# Nanobody substitutions against an actinomycete nucleotidyl transferase domain protein

A phenylalanine on a helix of the target sits where all three binding loops of the starting nanobody meet. The target is a polymerase nucleotidyl transferase domain-containing protein from Actinomycetes. All structures and outcomes here come from computation, not from experiment.

Target sequence: MADKVTIDTKALAEACARFGVARLRVFGSVLTDHFDPYTSDIDFLVDFQAGRNDRFADFFGLQDELTRIFGRKIDLVVAESVKNPYFKSSVLRGAEDVYAA

Starting nanobody: EVQLVESGGGLVQAGGSLRLFCAASGFTLSDYVVAWLRQAPGKRREWVAYITSDGSTKYADSVRDRFTISRDNAKNTVSLQMNSLKPEDTAIYFCAAPYDFLKSGYGRRGSTAHWGQGTQVTVSS

In silico complex, binder last:
Amino acid sequence: MADKVTIDTKALAEACARFGVARLRVFGSVLTDHFDPYTSDIDFLVDFQAGRNDRFADFFGLQDELTRIFGRKIDLVVAESVKNPYFKSSVLRGAEDVYAA
Amino acid sequence: EVQLVESGGGLVQAGGSLRLFCAASGFTLSDYVVAWLRQAPGKRREWVAYITSDGSTKYADSVRDRFTISRDNAKNTVSLQMNSLKPEDTAIYFCAAPYDFLKSGYGRRGSTAHWGQGTQVTVSS
């Protein structure tokens, strides 16, 4: 079993605090044998804290910081926007936490 | 294949104006939020302005009342009119287009942002 991605846990926690993240999870190929540690994107599922003033500004800021932290393209999905029940069930079942406020 | 391409950058005197364009190919911008971000030398990238799919706009405090973002769905573009430019506006300007996640109805790839390569804006004193 190969370690697929090294995580700067301090930088990750600082970014999540800065942009009001309640919970950040990974899903998709990073959790599978199909992940290419040099070329694959990382899929994140984010829950923002309640009462945020500008959720798009938080989204853009977080995505930019995650790209910097991981050095690769990031797909960032907002958990509250997921309405497709089959995708929602699939993602939630396999997703792994990387930050919780 | 989806692409965003920025254009309209250049050199301008302080107090002048420029208009930037963000053009999409391979997808339709009408369901997307489009944002402009900028990165000055030695600085972190910062958000500048965005326009939602329904036309609502938001601006960073540093550019409020000087910059105007607008959408042209017929041309599949978003533009940023920049007036009263200052030397501190010097930066590479990027557009990004995530799906408008506030509309609900997310599919498999609704929140993925597409990014352009950037266009340079230089404001001389």

Numbering is sequential along each chain and follows no antibody scheme. The central phenylalanine is target Phe56, which forms an aromatic patch with Phe59 and Phe60. Beside it lie a target strand spanning Asp75 to Val78 and a loop spanning Val82 to Asn84. Every substitution is in the binder, and each round is compared with the reference, the best design so far.

## 1. Pro98Val, Leu102Asp and Ser104Gly

Pro98Val, Leu102Asp and Ser104Gly, all in CDR3, make predicted binding much stronger, and this design becomes the reference. Valine keeps the proline's packing against target Phe59 and Phe60. Position 102 trades contact with target Phe56 for a salt bridge to Arg55. Gly104 only grazes target Lys83, while the serine has no steady partner. The charge pair may help, as may a freer backbone, but no substitution is tested alone.

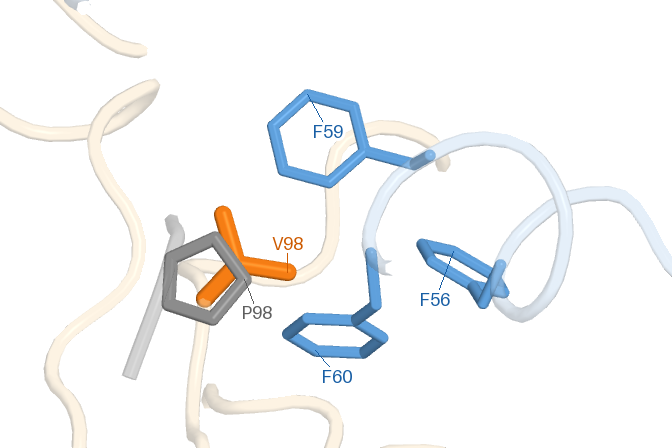
Pro98Val beside target Phe56, Phe59 and Phe60, with the old side chain gray, the new one orange and target residues blue. Throughout, dashed lines are the polar contacts of just the one model drawn; the description keeps to bonds found in a majority of the models.

## 2. Val98Tyr, Arg108Tyr and Ala113Asn

Val98Tyr, Arg108Tyr and Ala113Asn in CDR3 bring a large predicted loss and are dropped. Tyr98 holds target Phe59 but leaves Phe60, and Asn113 also leaves Phe60, hydrogen bonding to target Gln63. Tyr108 lacks the arginine's salt bridge to target Asp43 and scarcely reaches Phe87. The pose shifts, perhaps because larger side chains fit poorly around target Phe60, though the individual effects cannot be separated.

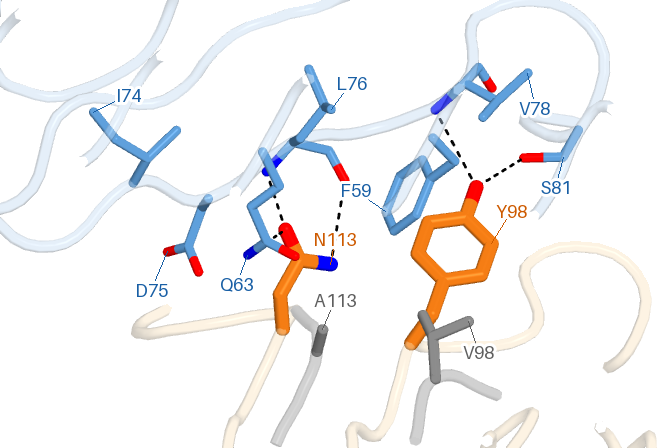
Val98Tyr and Ala113Asn, with target residues including Phe59 and Gln63.

## 3. Lys58Arg

With Lys58Arg in CDR2, predicted affinity rises, and the substitution is carried forward. Arginine keeps the salt bridge to target Asp54 and loses the lysine's hydrogen bond to the Asn53 backbone. Its flat guanidinium group may pair better with the carboxylate. Over in CDR3, binder Gly105 gains backbone hydrogen bonds to target Ser81 and Lys83, so the benefit need not be wholly local.

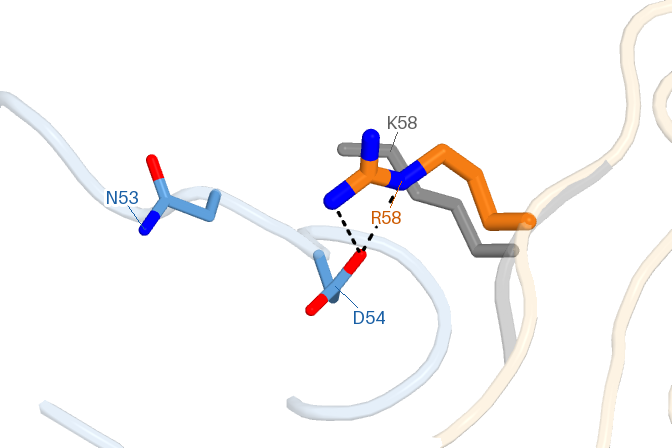
Lys58Arg next to target Asn53 and Asp54.

## 4. Arg108Tyr

Arg108Tyr, now alone, leaves predicted binding about the same, so the reference stands. Salt bridges to target Asp43 and Asp75 give way to packing on Ser81 and Val82 and a hydrogen bond to the Val78 backbone. Binder Tyr106 also reaches target Asn84 and Pro85. The exchange appears even, which suggests that this substitution by itself does not account for round 2.

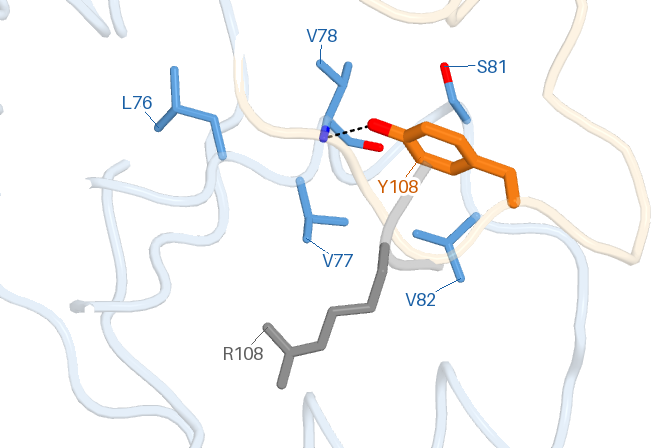
Arg108Tyr near target Val78, Ser81 and Val82, with the old binder laid onto the new pose.

## 5. Tyr50Phe

Tyr50Phe removes a hydroxyl from CDR2, and the modelled interface deteriorates. Tyrosine stays. Either ring lies against target Asp54, Phe56 and Ala57, so the local contacts do not explain the result. Elsewhere, binder Val98 leaves target Phe56 and binder Gly105 loses its backbone hydrogen bonds, which could reflect a small change in seating.

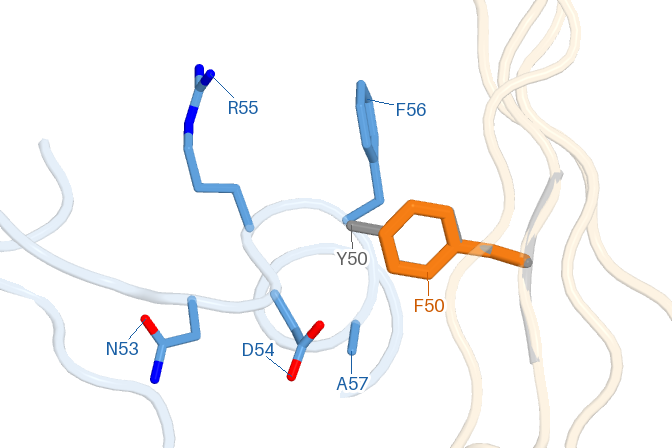
Tyr50Phe against the target stretch from Asn53 to Ala57.

## 6. Phe101Leu

Phe101Leu in CDR3 makes predicted binding much weaker and is not kept. The phenylalanine spans target Phe56, Phe59, Val78 and Ser81, linking the aromatic patch to the strand. Leucine reaches only Phe56 and Val78, and binder Val98 and Asp102 also lose touch with target Phe56. A shorter, branched side chain apparently cannot fill the space the ring occupies.

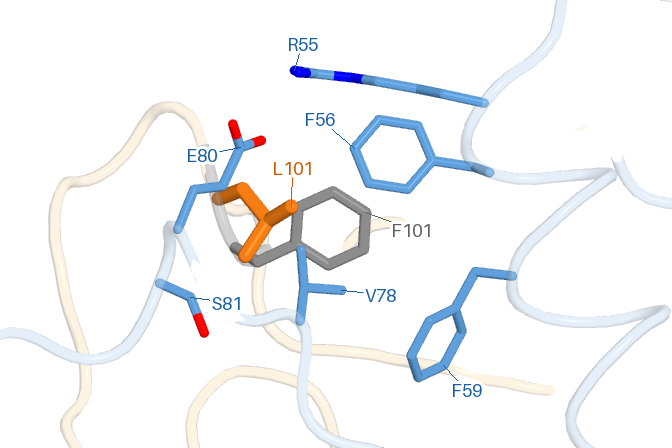
Phe101Leu among target residues including Phe56, Phe59, Val78 and Ser81.

## 7. Ser111Met

After Ser111Met in CDR3, predicted affinity is essentially unchanged, and the reference keeps serine. The serine rests on target Asp75 and Val77 and makes a main-chain hydrogen bond with Leu76. Methionine lies against Leu76 and Val77 without that bond. Added nonpolar contact may simply offset the lost backbone pairing.

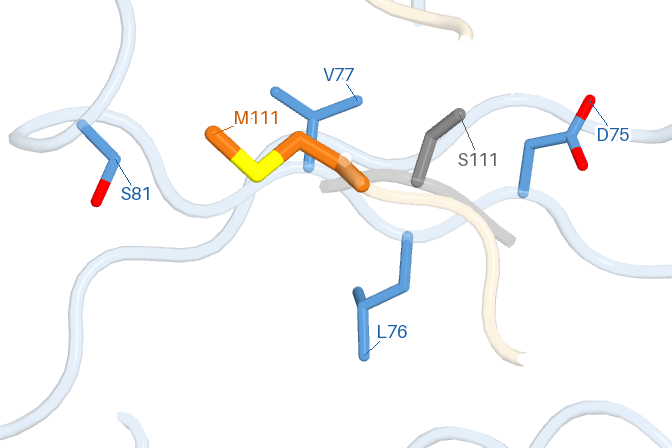
Ser111Met alongside target Asp75, Leu76, Val77 and Ser81.

## 8. Ala96Tyr

Ala96Tyr, at the base of CDR3, gives a predicted loss and is set aside. Tyrosine retains the alanine's contact with target Phe60 and adds packing and a hydrogen bond to Gln63. However, binder Trp47 and Tyr50 exchange some of their packing for contact with Phe60, and binder Val98 comes off target Phe56. The bulky ring seems to disturb its neighbours more than its new contacts repay.

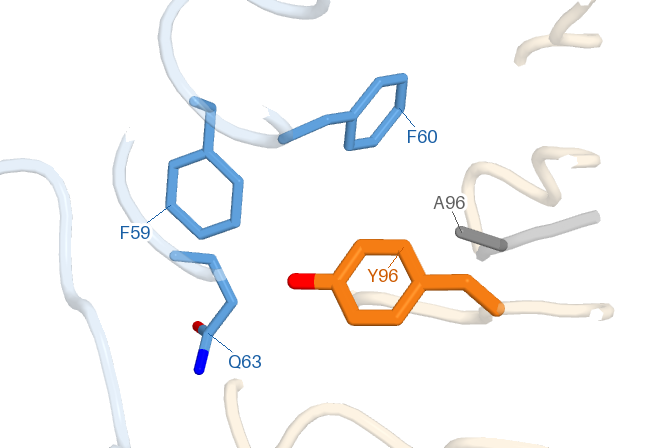
Ala96Tyr with target Phe59, Phe60 and Gln63.

## 9. Asp102Trp

Asp102Trp in CDR3 has little effect on predicted binding, and aspartate remains. Tryptophan spreads over target Phe48, Arg55, Phe56, Val78 and Glu80 and hydrogen bonds to Glu80. The aspartate's salt bridge to target Arg55 disappears, as does that between binder Arg108 and target Asp43. Broad packing seems to be worth about as much as the interactions it replaces.

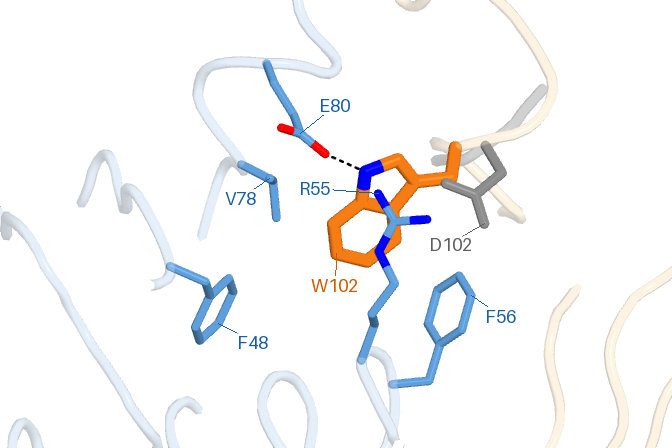
Asp102Trp amid target Phe48, Arg55, Phe56, Val78 and Glu80.

## 10. Gly105Ser

With Gly105Ser in CDR3, the modelled interface neither improves nor deteriorates, and glycine is retained. Serine preserves the backbone hydrogen bond to target Ser81 and adds packing there, but loses the bond to Lys83. A small side chain appears tolerable, and the Lys83 bond looks dispensable here.

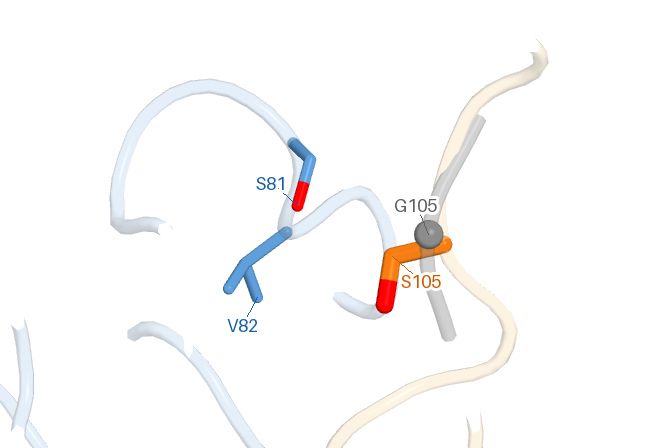
Gly105Ser beside target Ser81 and Val82.

## 11. Phe101Met

With Phe101Met, predicted affinity falls, so phenylalanine stays. Methionine maintains contact with target Phe56, Val78 and Ser81 but misses Phe59. Its longer reach may explain why the loss is smaller than with leucine, which also misses Ser81. Neither replacement touches Phe59, suggesting that the ring matters for reaching this part of the aromatic patch.

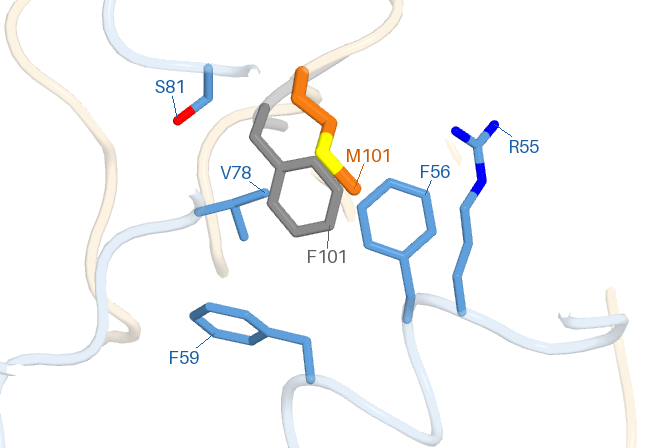
Phe101Met with target Arg55, Phe56, Phe59, Val78 and Ser81.

## 12. Ser111Trp

Ser111Trp yields no clear predicted gain or loss and is not adopted. The indole keeps contact with target Val77 and extends to Phe27 and Phe87, while the serine's Asp75 contact and Leu76 backbone bond are lost. There seems to be room for a large ring, but filling it brings no net benefit.

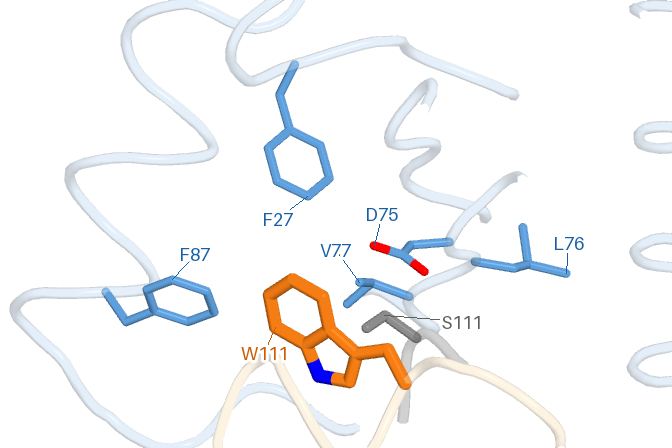
Ser111Trp near target residues including Phe27, Val77 and Phe87.

## 13. Asp102Phe

Asp102Phe holds predicted affinity roughly level, and the reference is unchanged. The ring lies against target Arg55, Phe56, Val78 and Glu80 but cannot form the aspartate's salt bridge. Binder Arg108 again loses its pairing with target Asp43. As with tryptophan, aromatic packing appears to be an equal alternative to charge pairing.

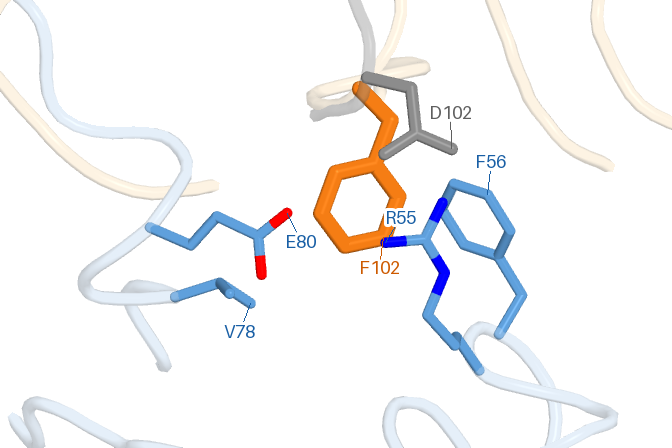
Asp102Phe against target Arg55, Phe56, Val78 and Glu80.

## 14. Ser111Tyr

Ser111Tyr leaves predicted binding much as it is, and serine again stays. Tyrosine contacts target Val77, Ser81, Val82 and Phe87 and hydrogen bonds to the Ser81 backbone. Like methionine and tryptophan, it gives up the main-chain bond with target Leu76, so all three may be making a similar trade.

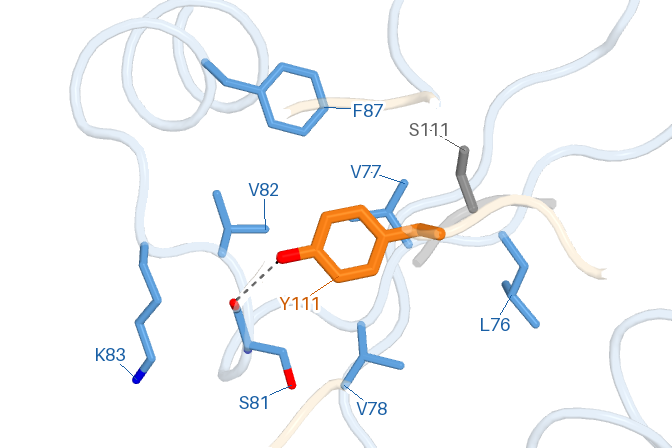
Ser111Tyr among target residues including Val77, Ser81, Val82 and Phe87.

## 15. Gly107Asp

Gly107Asp in CDR3 improves the modelled interface and enters the reference. Glycine only brushes target Val77 and Phe87, whereas aspartate hydrogen bonds to the backbone of Lys83 and Asn84 and rests against Asn84. A carboxylate suits exposed backbone amides and plausibly anchors CDR3 to this target loop. Binder Tyr106 and Phe101 gain hydrogen bonds to target Val78 and Ser81, respectively, while binder Gly105 loses its backbone bonds.

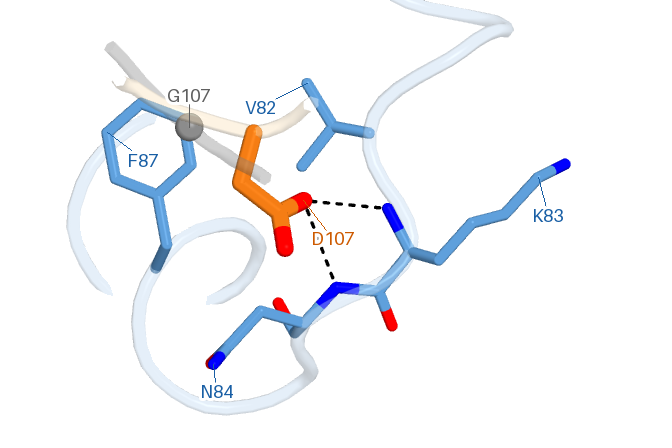
Gly107Asp beside target Val82, Lys83, Asn84 and Phe87.

## 16. Val33Leu, Ala35Tyr and Ala113Leu

Val33Leu and Ala35Tyr in CDR1, with Ala113Leu in CDR3, produce a large predicted loss and are discarded. In the reference, these small residues meet the target helix: Val33 at Phe56, Ala35 at Phe60, and Ala113 at Phe60 and Gln63. The variant cannot be placed reliably, so its contacts are unknown. Crowding is a reasonable guess, since every side chain grows, but no single substitution can be blamed.

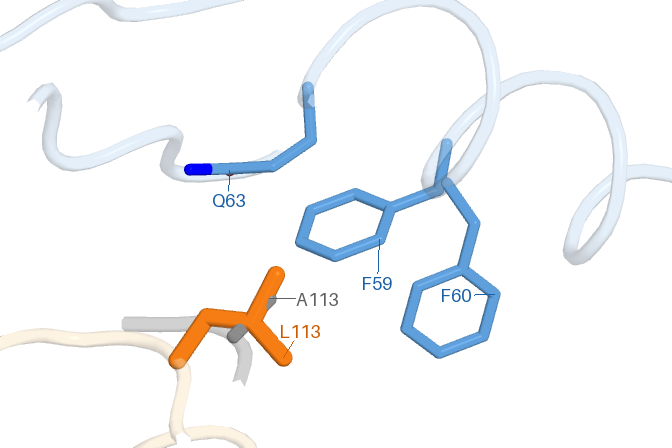
Ala113Leu with target Phe59, Phe60 and Gln63.

## 17. Asp100Gly, Asp107Tyr and Ser111Asn

With Asp100Gly, Asp107Tyr and Ser111Asn in CDR3, predicted affinity falls steeply, and the reference stands. Position 100 loses a marginal contact with target Phe56. Tyr107 forfeits the hydrogen bonds to target Lys83 and Asn84 and only skims Val77. Asn111 stays on Val77 without the backbone bond to target Leu76, and binder Asp102 loses its salt bridge to target Arg55. Losing the loop anchor would fit round 15, but the other substitutions may contribute.

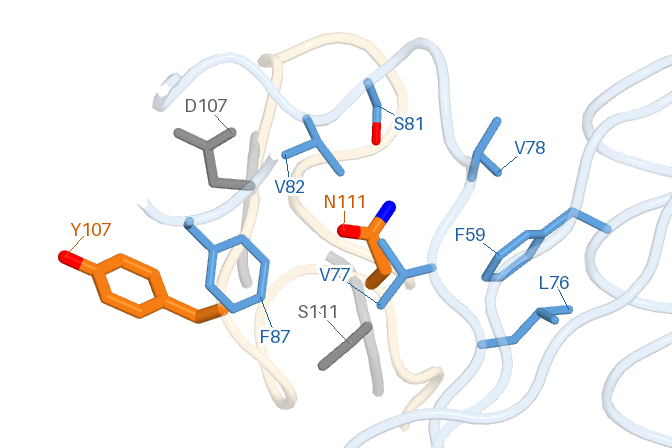
Ser111Asn and Asp107Tyr near target residues including Leu76, Val77 and Phe87.

## The final design

The best design is the one from round 15, with predicted binding much stronger than at the start. It carries Lys58Arg, Pro98Val, Leu102Asp, Ser104Gly and Gly107Asp, and its interface is modelled with confidence.

Final sequence: EVQLVESGGGLVQAGGSLRLFCAASGFTLSDYVVAWLRQAPGKRREWVAYITSDGSTRYADSVRDRFTISRDNAKNTVSLQMNSLKPEDTAIYFCAAVYDFDKGGYDRRGSTAHWGQGTQVTVSS

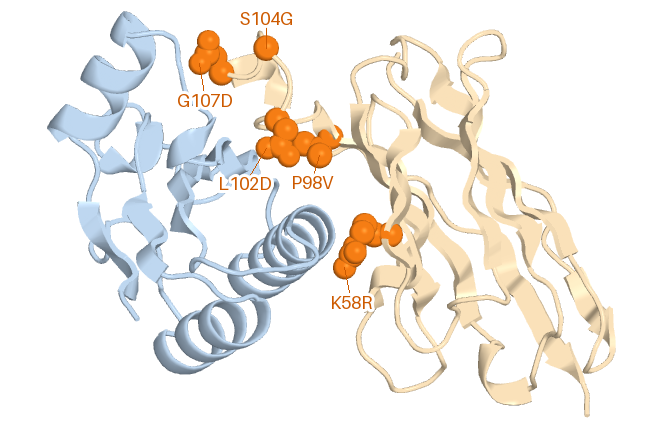
The whole final complex, with the target pale blue, the binder pale orange and side chains that differ from the start as orange spheres.

## What this target wants from a binder

The predictions favor a close fit around target Phe56, Phe59 and Phe60. Binder position 101 does best with phenylalanine, which bridges this patch and the strand, and position 50 prefers tyrosine to phenylalanine. Compact residues at binder positions 33, 35, 96, 98 and 113 complete the fit. Every round that puts a larger residue among them gives a predicted loss, although only position 96 is tested alone.

Around that core, the models favor well-placed polar groups: binder Arg58 against target Asp54, and binder Asp107 against the backbone of target Lys83 and Asn84. Binder position 102 accepts aspartate or an aromatic ring, 108 accepts arginine or tyrosine, and 111 accommodates larger side chains without a predicted gain.

The predictions argue against aliphatic replacements for binder Phe101, removal of the binder Tyr50 hydroxyl, and added bulk facing target Phe60, even where that bulk makes new contacts.